Target, a bacterial HicA-family toxin: MKSYISREIIKILKDNGWEETGESRGSHHYFVNPDKPESGKVTVPHPRKDIPIATVKAIFKQAGIQF

Starting antibody Fv, heavy chain (HC) and light chain (LC): VH: EVQLVQSGAEVKKPGESLKISCKGSGYTSTSYQIGWVRQMPGKGLEWMGMIRLVNSDIRYSPSFQGQVTISADKSITTAYLQWSSLKASDTAMYYCARRPSLFKKPEGDPWGQGTLVTVSS VL: DIVMTQTPLSSPVTLGQPASISCRSSQSLLFNNLDNLLSWLQQRPGQPPRLLIYKGTNRASGVPDRFSGSGAGTDFTLKISRVEAEDVGVYYCMQTYGAQYTFGGGTKVEIK

A model of the two together, with the target as the first chain:
């Protein structure tokens, strides 16, 4: 199964209205979506060249994005 | 610098259709949202709805749902506002505006110059 | 819908004196404990609206420092420290927190 580059995941999040907060914890960057005011933060490990598909699916599920 | 440029003023009769445009220029992503705002003569601002260009995700104000159609052509970074049958009460100035980013300083003024629509017999 | 109540409706001000405009929302505009989703707009006579303040307190590019935004949650204020002739116009607050964006009713700032 192919892994994903973190920049690709971030582009998909941004195309769906998610904005990076500038807040981070280690390599974990946080995203929020003002169109979904009751949503939580979505976390992406970044920079990473090899995010596993299971992690990608979890990120997109939390963001409400069909994978 | 990012700019929103709207189509020119329109003079129409009741019952006619109309489609006005709002084109983004500059270094713009198509992931941003364009909103439409009505200002009736001598009145305040009213949000009509908005669209995300990249995926045509649309939200309408309940007051305008079914009254207008919002659409986009992302290949030319353009949003549209459209009436199938104009009424005299549609006479107004119509603005487009970009949604402000939460975390980025706005690039240029997020408001278009306006399109005056006059509907009269 | 989030109701935005703006006061005063009209603010006649002597040139060089301060002006203060209040905006109250029917619910908190603080998004995700991060930023207040409140903007201030200026509309000069015969012109489109212009962004002055975003996220409650941040001045947009090219906006003079005599304009300042303050407040949080449900109560917001726009201040002009020394009103100039070019500041004549109508000022609106706008919220982008809810599913329906809404504007305050506007405040007309006039000289005299």
């Amino acid at each position: 199964m192919k892994s994903y580059i973190s920049r690709e995941i971030i582009k998909i999040l941004k195309d769906n209205g998610w904005e990076e907060t500038g807040e981070s914890r280690g390599s974990h960057h946080y995203f929020v979506n003002p169109d979904k005011p009751e949503s939580g933060k979505v976390t992406v490990p970044h920079p990473r060249k090899d995010i596993p598909i299971a992690t990608v699916k979890a990120i997109f599920k939390q963001a409400g994005i069909q994978f | 610098e990012v700019q929103l440029v709207q189509s020119g003023a329109e003079v129409k009769k009741p019952g006619e259709s109309l489609k006005i445009s709002c084109k983004g220029s500059g270094y713009t992503s198509t992931s941003y949202q364009i909103g439409w705002v009505r200002q009736m003569p001598g009145k305040g601002l009213e949000w009509m709805g908005m669209i995300r260009l990249v995926n045509s995700d649309i939200r309408y104000s309940p007051s305008f749902q079914g009254q207008v159609t919002i659409s986009a052509d992302k290949s030319i970074t353009t949003a549209y506002l459209q009436w199938s049958s104009l009424k005299a009460s549609d006479t107004a100035m119509y603005y487009c505006a970009r949604r402000p980013s939460l975390f980025k300083k706005p690039e240029g003024d997020p408001w278009g110059q306006g399109t005056l629509v006059t509907v009269s017999s | 819908d989030i109701v935005m109540t703006q006061t005063p409706l009209s603010s006649p001000v002597t040139l060089g004196q301060p002006a203060s405009i209040s905006c109250r929302s029917s619910q908190s505009l603080l998004f995700n404990n991060l930023d207040n989703l409140l903007s201030w707009l200026q509309q000069r006579p015969g012109q489109p609206p212009r962004l002055l303040i975003y996220k409650g307190t941040n001045r947009a590019s090219g906006v003079p420092d005599r304009f300042s935004g303050s407040g949080a949650g449900t109560d917001f204020t726009l201040k002009i420290s020394r009103v100039e002739a070019e500041d004549v116009g109508v000022y609106y607050c706008m919220q982008t927190y809810g599913a329906q964006y809404t504007f305050g009713g506007g405040t007309k700032v006039e000289i005299k």

The site on the target combines acidic side chains (D15, E19, E20, D35) with a small nonpolar patch (V32, P34, P37), mostly in loops. Binder residues carry HC or LC and are numbered sequentially along each chain, while unprefixed residues belong to the target. All structures and binding outcomes here are computed predictions, not assay measurements.

## Round 1

Problem: What does HC R99->Q do in CDR-H3?

Solution: Predicted affinity decreases sharply. The arginine rests against P34 and forms a salt bridge with D35, and the variant has no reliable pose. Glutamine is shorter and neutral, so lost charge and reach are plausible causes.

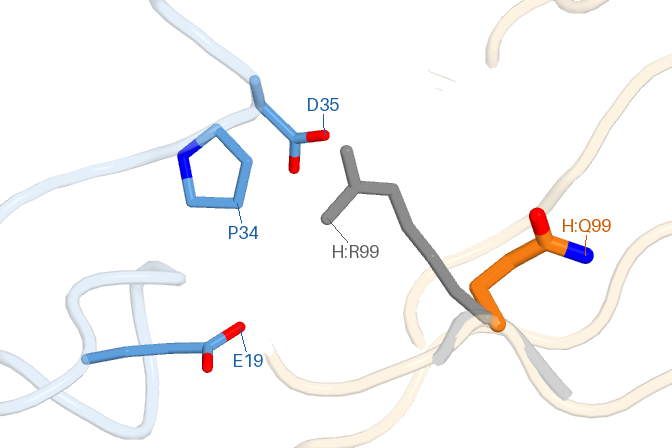
HC R99->Q overlaid on the earlier pose, with the old side chain gray, the new one orange, and target E19, P34 and D35 blue. Here and below, any dashes link polar atoms that lie close in one sampled model; the text counts only contacts that most of the models share.

## Round 2

Problem: How does an aromatic replacement, HC R99->Y, fare?

Solution: It scores far below the starting design and cannot be placed with confidence. Tyrosine could in principle cover P34, but like glutamine it offers D35 no positive charge.

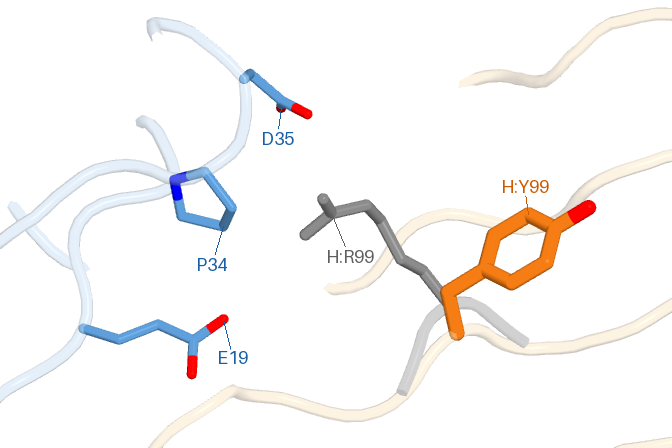
HC R99->Y overlaid on the earlier pose, near E19, P34 and D35.

## Round 3

Problem: What follows from HC P100->L / LC D35->V, in CDR-H3 and CDR-L1?

Solution: The pair is predicted to improve binding, and both substitutions are carried forward. Neither original residue touches the target steadily. HC L100 only grazes E19 and LC V35 makes no steady contact, so the contacts leave the gain unexplained.

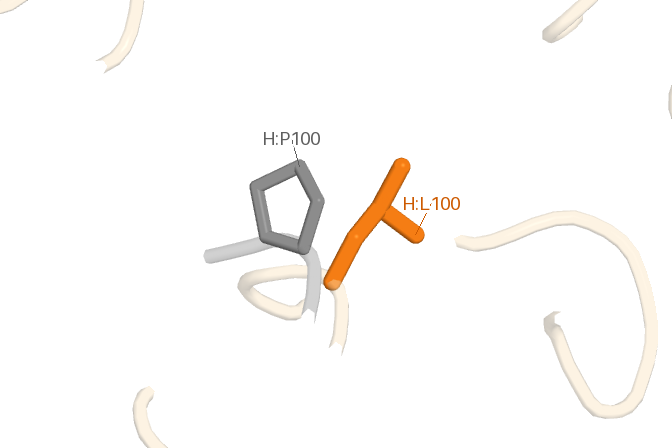
HC P100->L, with no target residue near enough to draw.

## Round 4

Problem: How does HC R99->Y / HC L102->V compare with the best design so far?

Solution: It scores far below, with no dependable pose. Beforehand, HC R99 lies against P34, while HC L102 contacts E19 and P34 and hydrogen-bonds to E19 through its backbone. The tyrosine is already damaging alone in round 2, so valine's share is unknown.

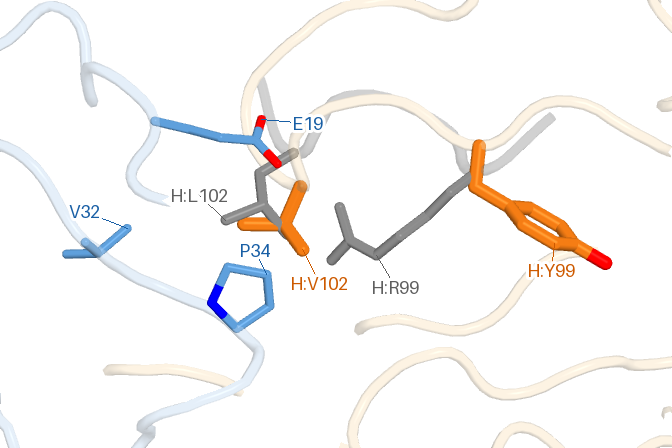
HC R99->Y / HC L102->V overlaid on the earlier pose, near E19, V32 and P34.

## Round 5

Problem: What is the effect of HC V54->I in CDR-H2?

Solution: It is predicted to be tolerated, with no clear change, and valine stays. Both side chains sit against D15, and the extra carbon apparently adds little beside this charged residue.

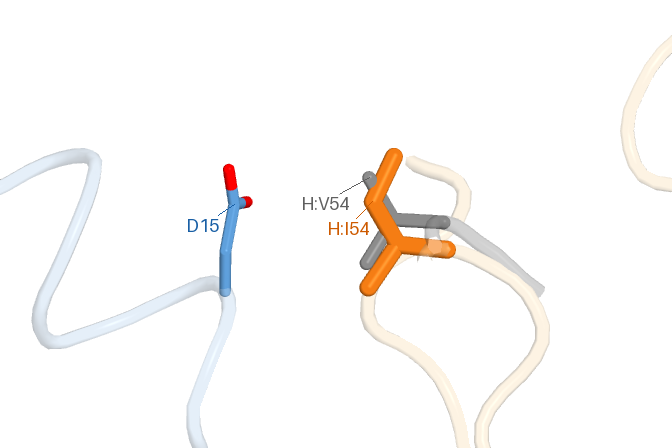
HC V54->I beside target D15.

## Round 6

Problem: What happens with HC F103->L / LC F31->Q, in CDR-H3 and CDR-L1?

Solution: The predicted effect is strongly negative. HC F103 covers E19, E20, T21 and V32, while LC F31 spans V32, N33, P34 and P37. Replacing both rings probably removes too much nonpolar coverage, but no trustworthy pose emerges, and neither substitution can be blamed alone.

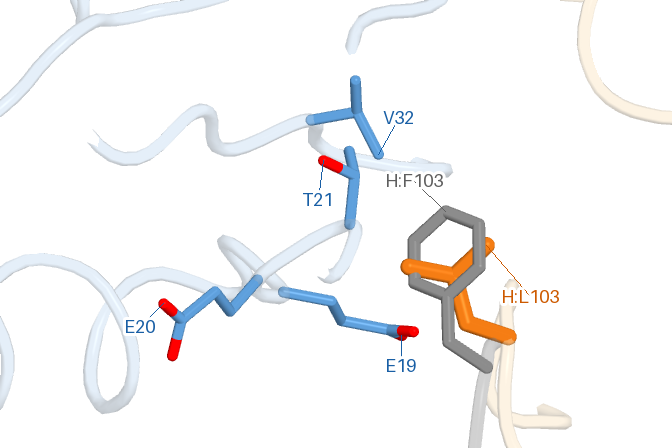
HC F103->L with E19, E20, T21 and V32.

## Round 7

Problem: How does HC R52->Q in CDR-H2 affect the design?

Solution: It is predicted to impair binding. The salt bridge to D35 gives way to a hydrogen bond with the D15 backbone, and HC S31 gains contact with D15. These neutral contacts seem not to make up for the lost charge pair.

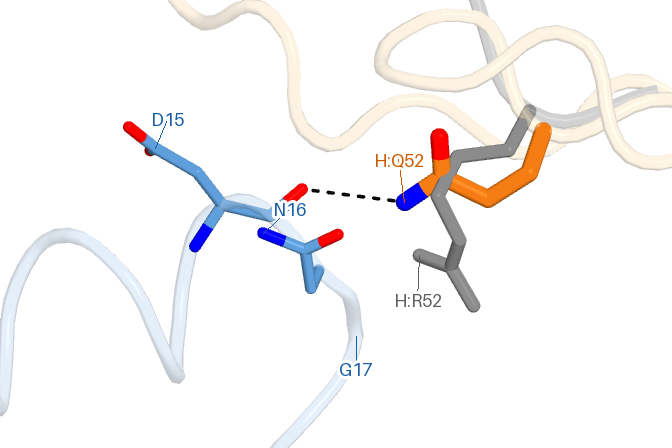
HC R52->Q near D15, N16 and G17, with the old binder overlaid on the new pose.

## Round 8

Problem: What do two tyrosines in CDR-H3, HC S101->Y / HC F103->Y, do?

Solution: Predicted affinity decreases. HC S101 hydrogen-bonds to E19, which its replacement only brushes. HC Y103 keeps the contacts with T21 and V32 but loses E19 and E20. A looser fit along this acidic stretch may be responsible, through either substitution or both.

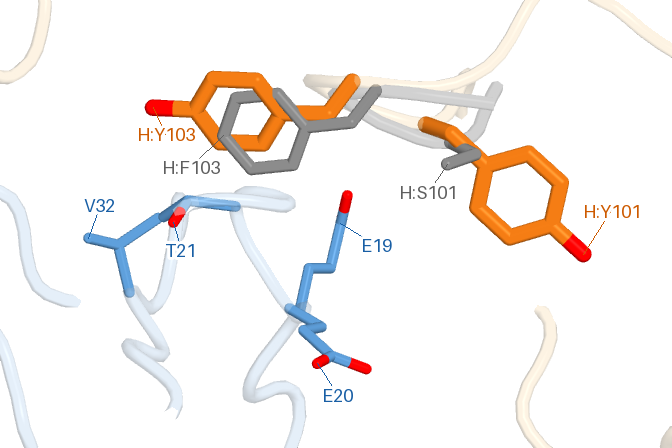
HC S101->Y / HC F103->Y with E19, E20, T21 and V32.

## Round 9

Problem: Where does HC S101->I / LC F31->N rank?

Solution: It scores far below the best design so far, and its pose is uncertain. Isoleucine cannot reproduce serine's hydrogen bond to E19, and the small, polar asparagine is probably a poor match for V32, P34 and P37. The two effects cannot be separated.

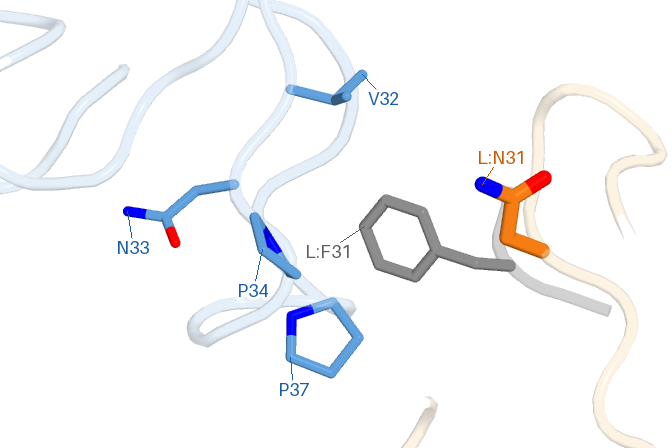
LC F31->N overlaid on the earlier pose, near V32, N33, P34 and P37.

## Round 10

Problem: What does adding a positive charge through HC L102->R do?

Solution: It is predicted to be severely damaging, and no reliable pose is found. Arginine might seem a natural partner for E19, but leucine fits against both E19 and P34 while its backbone bonds to E19. That spot may need a compact, nonpolar side chain.

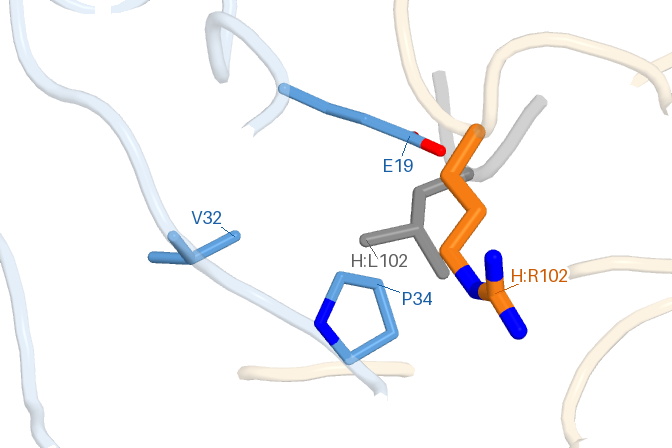
HC L102->R with E19, V32 and P34.

## Round 11

Problem: How does HC R52->L / HC F103->H fare?

Solution: Predicted affinity decreases steeply, leaving the binding geometry unresolved. Leucine cannot form the salt bridge to D35, and histidine offers a smaller, more polar ring to E19, E20, T21 and V32. Both may contribute.

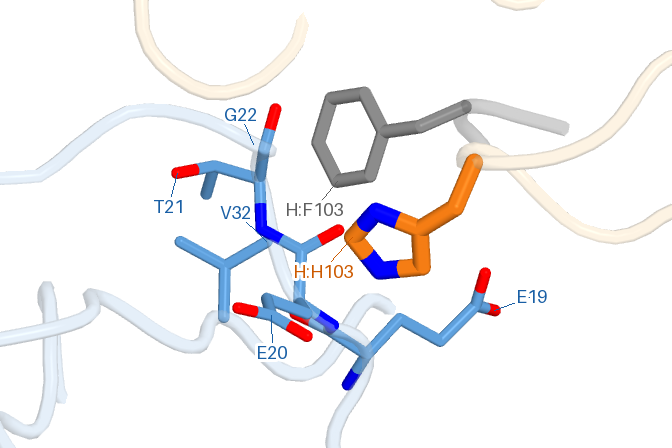
HC F103->H overlaid on the earlier pose, near E19, E20, T21, G22 and V32.

## Round 12

Problem: What comes of HC I58->T / LC Y101->W, in CDR-H2 and CDR-L3?

Solution: The pair is predicted to be advantageous, and both are kept. HC position 58 has no steady target contact before or after, and LC W101 loses tyrosine's faint touch on target D35. Elsewhere, LC Y97 gains contact with P37 and LC G98 forms a backbone-to-backbone hydrogen bond with P34, while HC R59 loses its salt bridge to D35. The benefit may therefore be indirect, through a resettled CDR-L3.

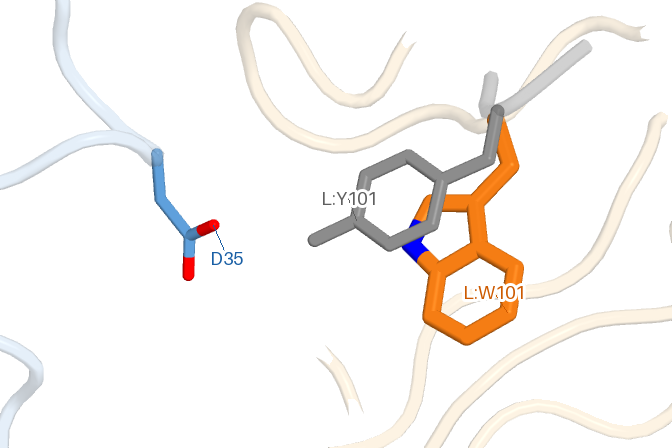
LC Y101->W near target D35.

## Round 13

Problem: What does LC F31->L do in CDR-L1?

Solution: Predicted affinity increases, making this the best design so far. Leucine gives up N33 but retains V32, P34 and P37. Neighboring LC N32 now meets V32 and G40 and hydrogen-bonds to the P37 backbone. A smaller side chain that remains nonpolar plausibly lets the loop settle closer.

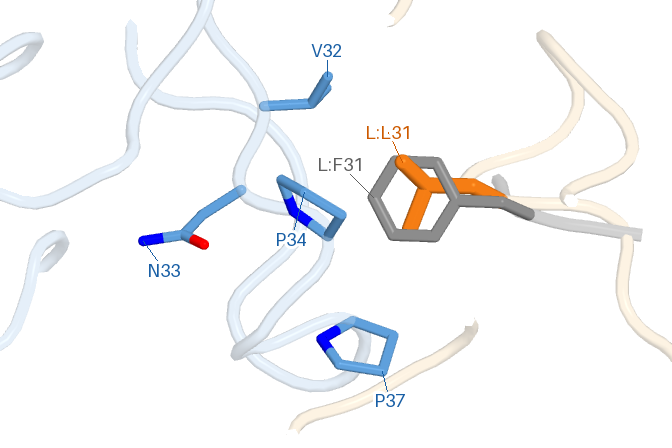
LC F31->L with V32, N33, P34 and P37.

## Round 14

Problem: How do adjacent histidines, HC L102->H / HC F103->H, perform?

Solution: The predicted effect is strongly negative. HC H102 keeps its contacts with E19, adds hydrogen bonds to E19 and the E20 backbone, and trades P34 for V32. HC H103 retains only E20 and T21. The added bonds probably fail to offset burying polar rings in place of hydrophobic side chains.

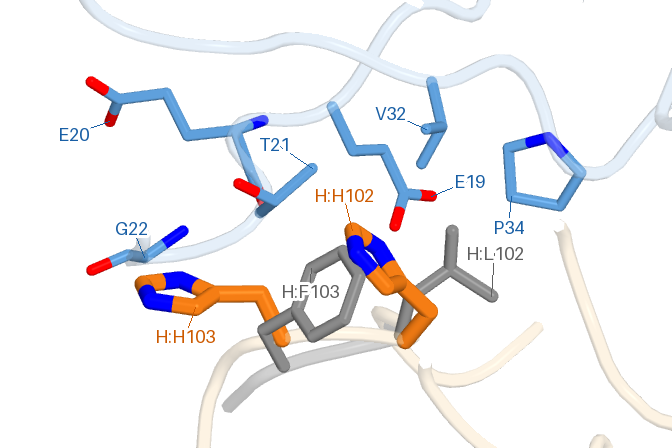
HC L102->H / HC F103->H with E19, E20, T21, V32 and P34.

## Round 15

Problem: What is the result of HC S101->H / LC Y97->L?

Solution: The pair scores about level with the best design so far and is not carried forward. The hydrogen bond to E19 becomes a glancing contact, leucine takes over tyrosine's contact with P37, and LC A99 now touches D35. The serine's bond thus looks dispensable, unless the other changes compensate for it.

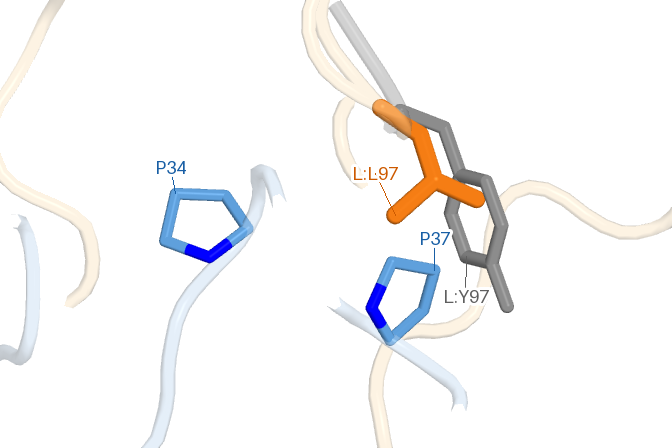
LC Y97->L with P34 and P37.

## Round 16

Problem: What does HC L100->R / HC F103->T do in CDR-H3?

Solution: It is predicted to impair binding greatly. Arginine, like leucine, only skims E19. Threonine contacts E20, T21 and G22 but misses E19 and V32. The hydrogen bond from HC S101 to E19 and the contact of LC L34 with V32 also disappear. Losing the ring is a likely cause, though arginine may contribute.

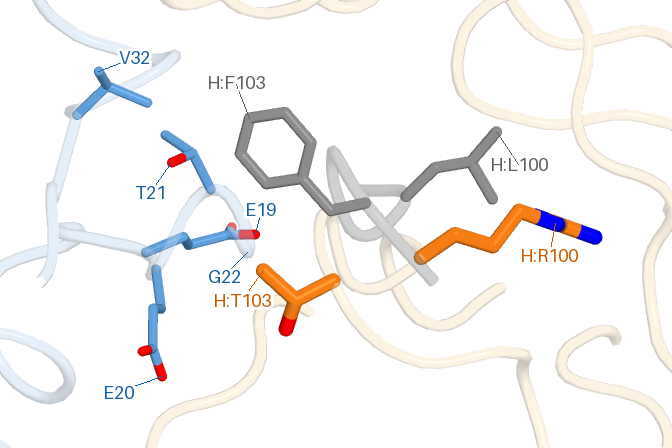
HC L100->R / HC F103->T with E19, E20, T21, G22 and V32.

## What the predictions favor

The overall best design comes from round 13: VH: EVQLVQSGAEVKKPGESLKISCKGSGYTSTSYQIGWVRQMPGKGLEWMGMIRLVNSDTRYSPSFQGQVTISADKSITTAYLQWSSLKASDTAMYYCARRLSLFKKPEGDPWGQGTLVTVSS VL: DIVMTQTPLSSPVTLGQPASISCRSSQSLLLNNLVNLLSWLQQRPGQPPRLLIYKGTNRASGVPDRFSGSGAGTDFTLKISRVEAEDVGVYYCMQTYGAQWTFGGGTKVEIK

It carries HC I58->T / HC P100->L / LC F31->L / LC D35->V / LC Y101->W and scores far above the start, with moderate confidence in its predicted interface.

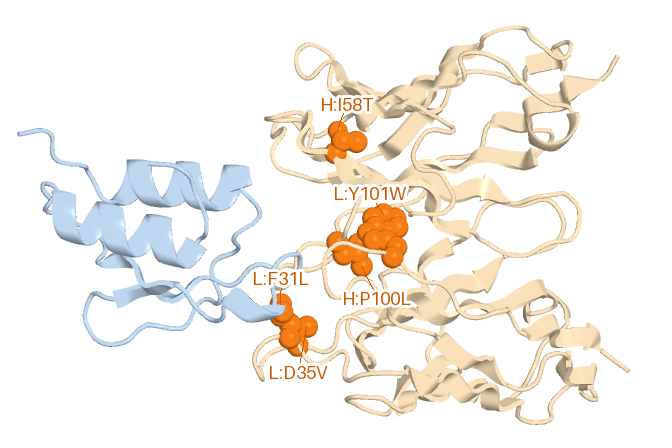
The final complex, with the target pale blue, the binder pale orange and the substituted side chains as orange spheres.

The predictions favor arginines at HC 52 and HC 99 to pair with target D35, which also accepts a hydrogen bond from HC Q33. Beside them, they favor hydrophobic coverage: HC L102 against E19 and P34, HC F103 across E19 to T21 and V32, and leucine at LC 31 over V32, P34 and P37. Every variant replacing HC F103 scores lower, although each carries a second substitution. Light-chain hydrogen bonds to the backbone of P34 and P37 accompany predicted gains, and there is some latitude at HC 54, HC 101 and LC 97.

The predictions argue against neutralizing either arginine, or exchanging the central hydrophobic side chains for polar or charged ones, even where an acidic target residue lies close by.